# Changing a nanobody against a death-on-curing protein

The target is a death-on-curing protein from unclassified Acidobacteriota, possibly a single domain of it: MTSCRADPGEFLFYQTEDGRTRLQVRMEGETVWLSHRDMAELFQTTKQNVNLHIQNIFDEGELTPEANVKDYVTVQTEGSRQVERRVAHCNLDVIISVGYRVKSLRV

The binder is a 114-residue nanobody, starting as: QVQLVESGGGLVQAEGSLRLSCLVSGDTISDNNIGWYRQAPGKQREFVARIDYKGGIKYADSVRGRFTISKDNSKKTLYLQMGSLQPEDTAVYYCRLTSDGLYWGQGTQVTVSS

Numbering runs sequentially along each chain, not by an antibody scheme. The target site is mostly helical, including His36, much of Lys47 to Glu60, and Pro65. Beside these lie strand residues Val69, Asp71 and Arg86 to Ala88.

All structures and binding effects here are inferred by computation, not observed. Each variant is built on and compared with the reference, meaning the best design so far. The starting design has no reliably predicted binding pose.

## Asn33 to Gln and Tyr53 to Phe

This pair is disfavored by the calculation. It lengthens an amide in CDR1 and removes a hydroxyl in CDR2. Neither design docks convincingly, so contacts cannot explain the drop.

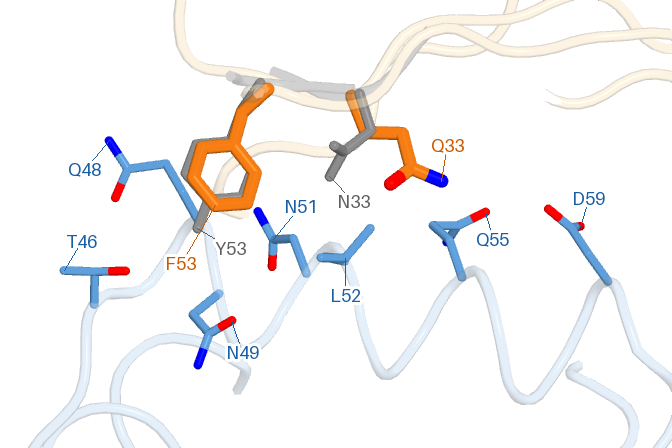
Asn33 to Gln and Tyr53 to Phe with target Gln48, Asn51, Leu52 and Gln55, showing old side chains in gray, new ones in orange and target residues in blue. Here and below, any dashes link polar atoms that lie close in one sampled model; the text follows the consensus of the predictions, so the two can differ.

## Asn33 to Ile and Asp100 to Glu

The calculation rates this variant level with the reference, although a defined pose appears. Ile33 rests on target Asn51, Leu52 and Gln55. In CDR3, Glu100 forms salt bridges with target Arg37 and Lys47, and its backbone pairs with that of target Ala88. These plausible contacts bring no overall gain, and neither change is kept.

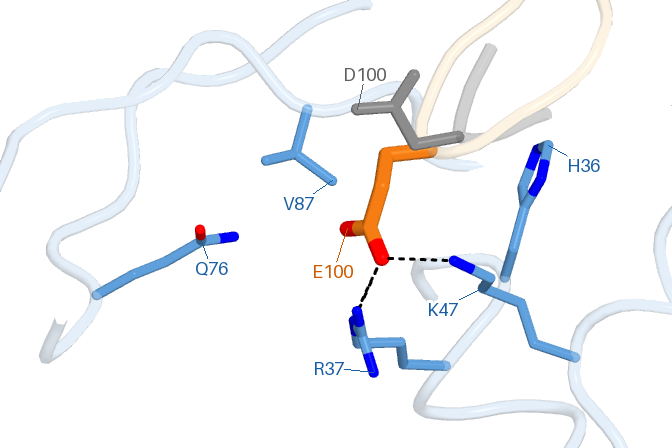
Asp100 to Glu with target His36, Arg37 and Lys47.

## Tyr53 to Trp and Asp100 to Leu

This is a poorer predicted binder. CDR2 gets a larger ring and CDR3 trades a charge for a hydrophobic group. With no dependable pose, the cause stays open.

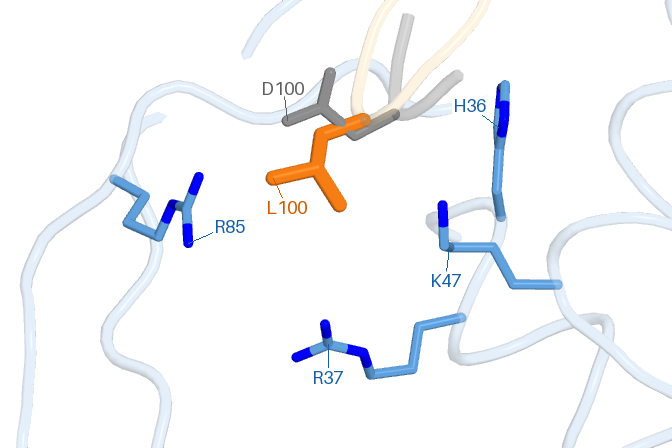
Asp100 to Leu with target His36, Arg37 and Lys47.

## Thr98 to Asn

The change is computed to be unfavorable. An amide replaces a small, branched side chain in CDR3, and the binder still finds no settled position.

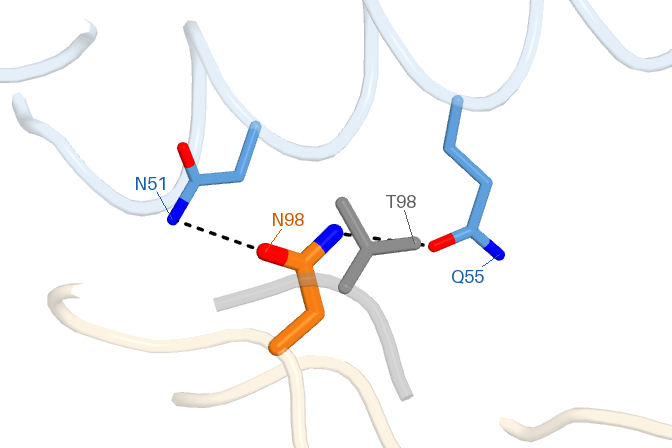
Thr98 to Asn with target Asn51 and Gln55.

## Leu102 to Ser

The calculation is indifferent to this change. Making this CDR3 residue small and polar leaves the pose unresolved, which says little about its role in a docked binder.

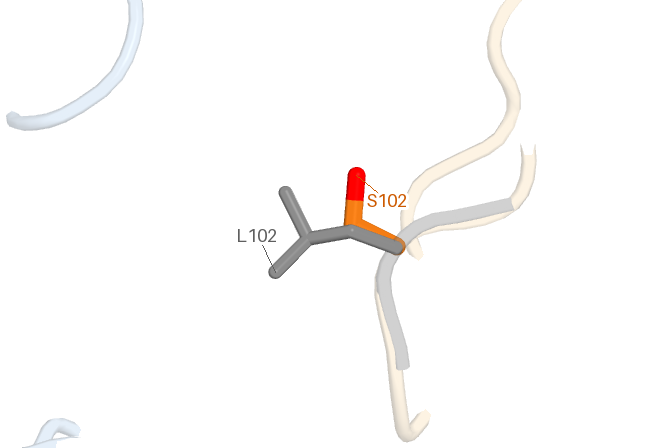
Leu102 to Ser, with the old binder laid onto the new pose and no target residue close enough to draw.

## Thr98 to Ile

This change is favored by the calculation and becomes the reference. The binder now has a well-defined pose, with Ile98 lying against target Asn51 and Gln55. Ile keeps the branching of Thr but is larger and nonpolar. Since Asn did worse here, the likely lesson is that these polar target residues offer a surface to pack against.

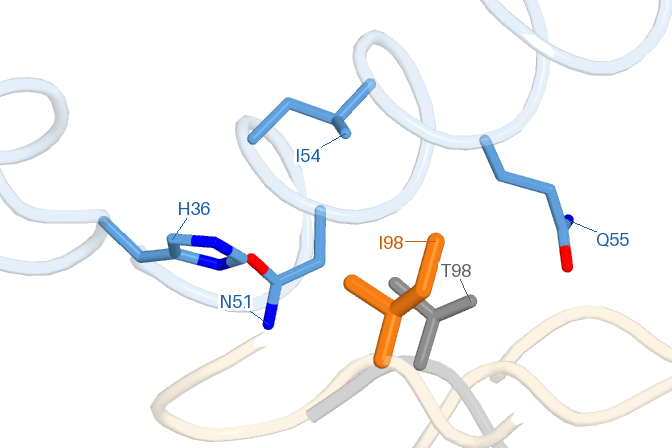
Thr98 to Ile with target His36, Asn51, Ile54 and Gln55.

## Leu102 to Ile

The result is computed to be neutral, so Leu stays. Both isomers contact target Phe58, and Ile also reaches target Val69, while binder Arg50 loses its salt bridge to target Asp59. This hydrophobic patch seems to accept either shape.

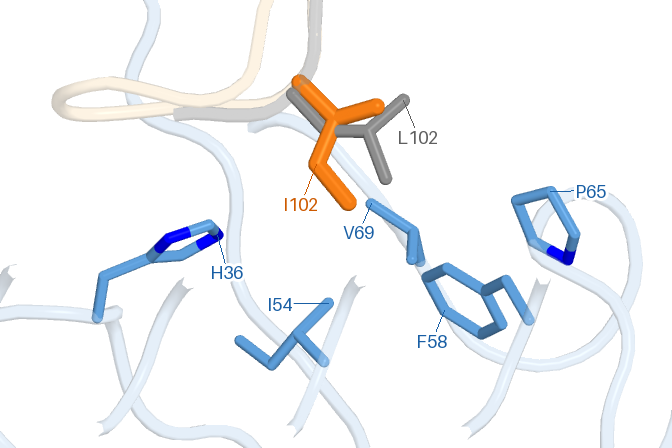
Leu102 to Ile with target Phe58, Pro65 and Val69.

## Gly101 to Ser

Predicted binding is essentially unchanged, and Gly stays. In CDR3, Gly101 only grazes target His36 and Ala88, and Ser adds a faint touch on target Asp71.

Elsewhere, binder Tyr53 meets target Asn49, the Ser99 backbone bonds to target His36, and Leu102 reaches target Pro65. Binder Asn33 loses its packing on target Gln55, and Arg50 its bridge to target Asp59. The gains and losses may simply cancel.

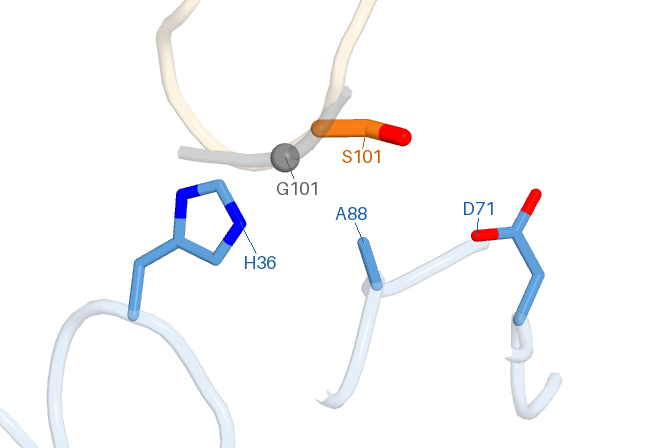
Gly101 to Ser with target His36, Asp71 and Ala88.

## Ile98 to Lys and Gly101 to Ser

The calculation strongly disfavors this pair, and the defined pose disappears. Ser101 alone was neutral on the same reference, so Lys98 is the likely cause. A long, charged side chain is probably a poor substitute for Ile against target Asn51 and Gln55.

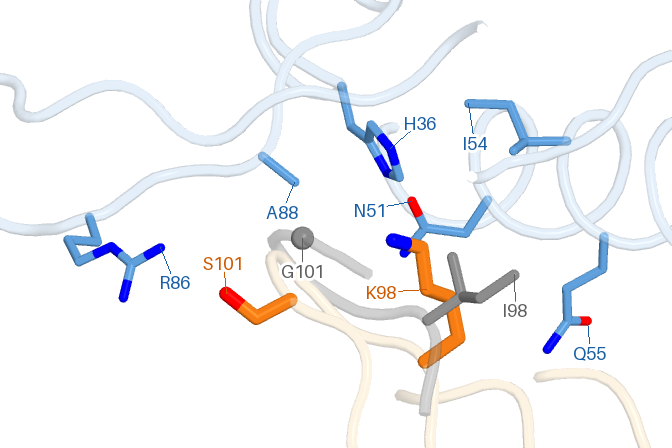
Ile98 to Lys and Gly101 to Ser with target His36, Asn51, Gln55 and Ala88.

## Arg50 to His and Gly56 to Ser

These CDR2 changes give a better predicted binder, and both are carried forward. Arg50 packed on target Gln55, hydrogen-bonded to target Asn56 and bridged to target Asp59. The shorter His concentrates on Gln55, both packing and hydrogen-bonding there. Position 56 makes no lasting contact in either form.

Binder Tyr53 gains target Asn49 and the Ser99 backbone gains target His36, while framework Phe47 leaves target Asp59. His may seat the binder better, or Ser may stiffen the loop, and the pair cannot separate these ideas. Either way, the Arg50 salt bridge is dispensable.

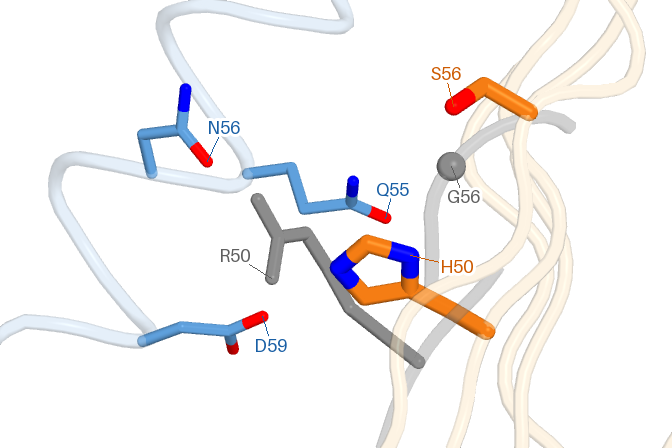
Arg50 to His and Gly56 to Ser with target Gln55, Asn56 and Asp59.

## Ser99 to Gly and Asp100 to Ala

This variant is computed to be very unfavorable and no longer docks reliably. In the reference, the Ser99 backbone hydrogen-bonds to target His36 and Asn51. Asp100 bridges to target Arg37 and Lys47 and pairs backbones with target Ala88. Ala removes the charge and Gly may loosen CDR3, so either could contribute.

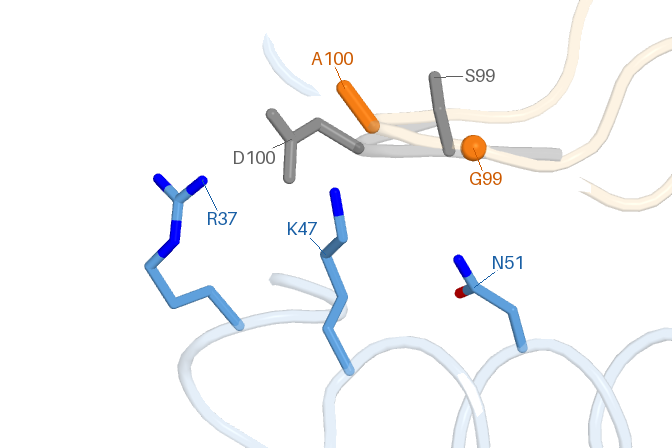
Ser99 to Gly and Asp100 to Ala with target Arg37, Lys47 and Asn51.

## Ser99 to Thr and Asp100 to Met

Here the prediction is a far poorer binder, again without a trustworthy pose. Thr keeps the hydroxyl but adds a branch beside the bonded backbone, and Met cannot form salt bridges. Both pairs at these positions remove the acid, which casts suspicion on that loss without isolating it.

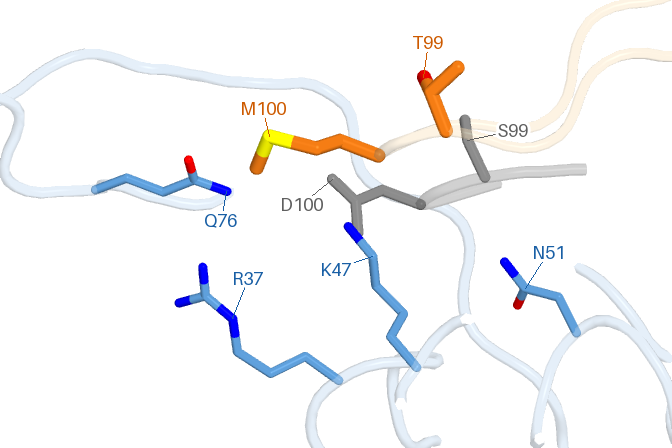
Ser99 to Thr and Asp100 to Met with target Arg37, Lys47 and Asn51.

## Asn33 to Ser and Lys54 to Arg

The calculation favors this pair, making it the new reference. Ser33 gives up the hydrogen bond from Asn to the backbone of target Asn51 but still sits against target Gln55. In CDR2, Arg54 brushes target Leu52, where Lys had no steady partner.

Binder His50 and Arg96 lose hydrogen bonds to target Gln55. Instead, His50 bonds to target Asn56 and Asp59, and binder Phe47 returns to that Asp. A smaller residue 33 might allow this rearrangement, though neither change is tested alone.

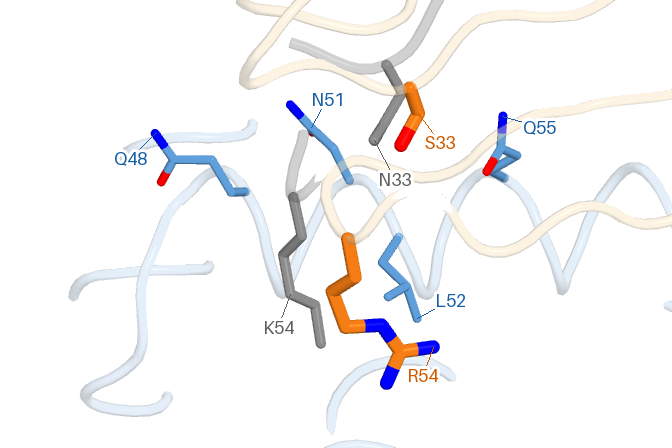
Asn33 to Ser and Lys54 to Arg with target Asn51, Leu52 and Gln55.

## Tyr103 to Phe

The calculation shows no real preference, so Tyr remains. Neither ring engages the target from this CDR3 position. Binder Asp100 loses its salt bridge to target Arg37 at no evident cost, suggesting that this bridge matters little.

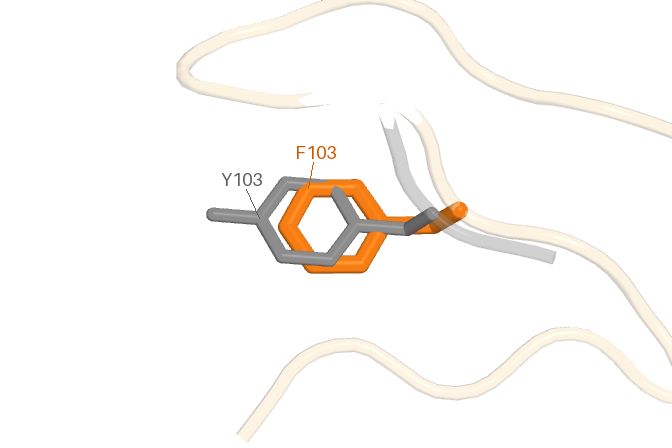
Tyr103 to Phe, with no target residue near enough to draw.

## Thr28 to Ser

This change is computed to make little difference and is not kept. It removes a methyl group from a CDR1 residue that has no persistent target contact before or after.

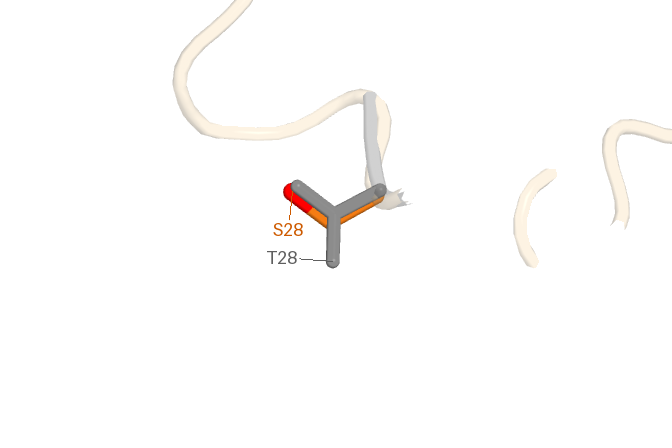
Thr28 to Ser, with no target residue within drawing range.

## Ile51 to Leu and Ile98 to Ser

The pair is heavily disfavored by the calculation, and the pose is lost. In CDR2, Ile51 bonded to target Gln55 through its backbone, which Leu could in principle also do. Ser98 removes the nonpolar bulk against target Asn51 and Gln55. That fits the other polar residues tried at 98, although Leu51 may share the blame.

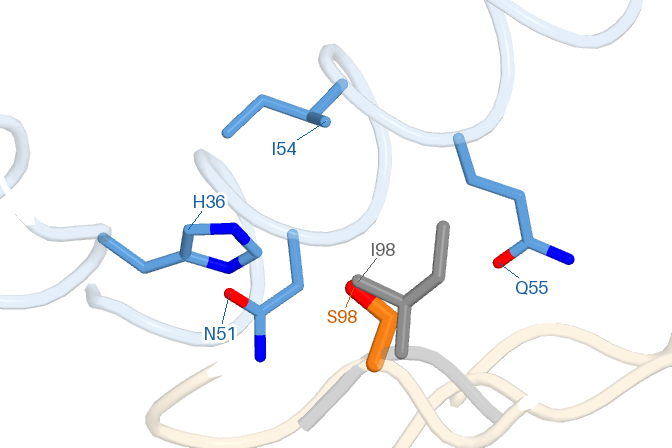
Ile98 to Ser with target His36, Asn51, Ile54 and Gln55.

## Gly101 to Arg

This change is computed to be favorable and joins the reference. Where Gly hardly reached target His36 and Ala88, Arg forms a salt bridge with target Asp71 and lies along target Arg86, Val87 and Ala88. The Asp100 backbone also regains its bond to target Ala88.

These gains apparently outweigh the like charge of nearby target Arg86, and the loss of the Asp100 bridge to target Arg37 and the Leu102 contact with target Val69. Ser was neutral here on an earlier reference, so reach and positive charge probably supply the benefit.

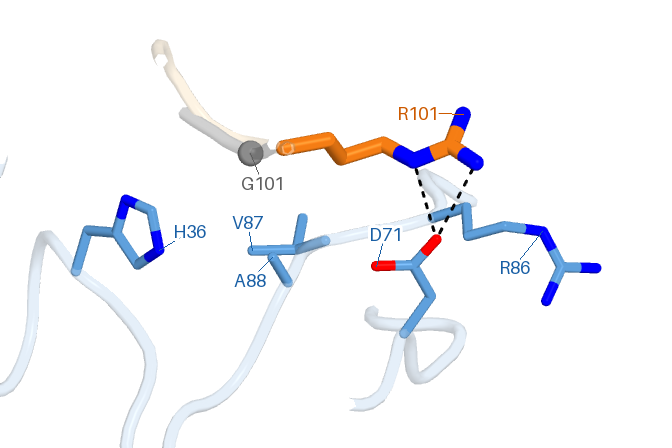
Gly101 to Arg with target Asp71, Arg86, Val87 and Ala88.

## Arg96 to Tyr and Ser99 to Gly

This is a poorer predicted binder, so both CDR3 changes are dropped. Tyr96 trades the Arg salt bridge with target Asp59 for hydrogen bonds to target Gln55 and Asp59, plus packing on Gln55. Elsewhere, binder Ser33 bonds to target Gln55, Tyr37 bonds to the backbone of target Phe58, and Ile98 reaches target Ile54.

Despite these additions, the lost charge pair or a looser loop may cost more. Gly99 keeps the backbone bonds to target His36 and Asn51, which hints that Ala100 drove the earlier loss of pose.

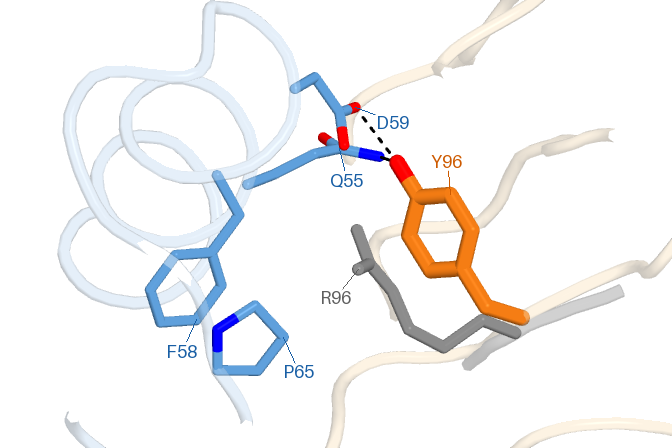
Arg96 to Tyr with target Gln55, Phe58, Asp59 and Pro65.

## The resulting design

The best design is the Gly101 to Arg variant, which also carries Ser33, His50, Arg54, Ser56 and Ile98. It is a far better predicted binder than the start, with a confidently modelled interface.

Its sequence is: QVQLVESGGGLVQAEGSLRLSCLVSGDTISDNSIGWYRQAPGKQREFVAHIDYRGSIKYADSVRGRFTISKDNSKKTLYLQMGSLQPEDTAVYYCRLISDRLYWGQGTQVTVSS

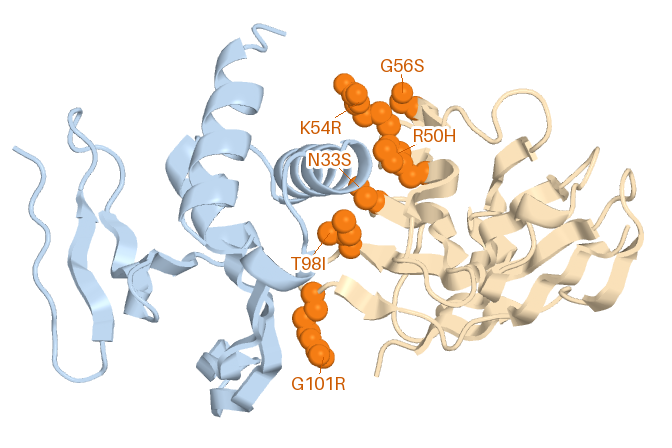
The whole final complex, with the target pale blue, the binder pale orange and side chains that differ from the start as orange spheres.

## What this target wants

The predictions favor a binder anchored by CDR3. Position 98 prefers a branched, nonpolar side chain against target Asn51 and Gln55, and position 101 a long, positive one that reaches target Asp71. These two are the only gains isolated by single changes. Between them, the backbones of Ser99 and Asp100 bond to target His36, Asn51 and Ala88. Leu or Ile suits position 102, against target Phe58.

Along the target's helical face, the predictions favor small Ser33 against target Gln55 and His50 bonding to target Asn56 and Asp59, though each arrived with a second change. Binder Arg96, Tyr37 and Phe47 also surround target Asp59. In CDR2, Asp52, Tyr53 and Arg54 cover target Leu52, the Ile51 backbone bonds to target Gln55, and Lys58 pairs with target Glu60.

The calculations argue against polar or charged residues at binder position 98. On the weaker evidence of paired changes, they also discourage replacing Arg96 or Ser99, or removing the acid at 100, even though its salt bridges are absent from the final model. Conservative changes at 28 and 103, which make no steady target contact, bring no predicted benefit.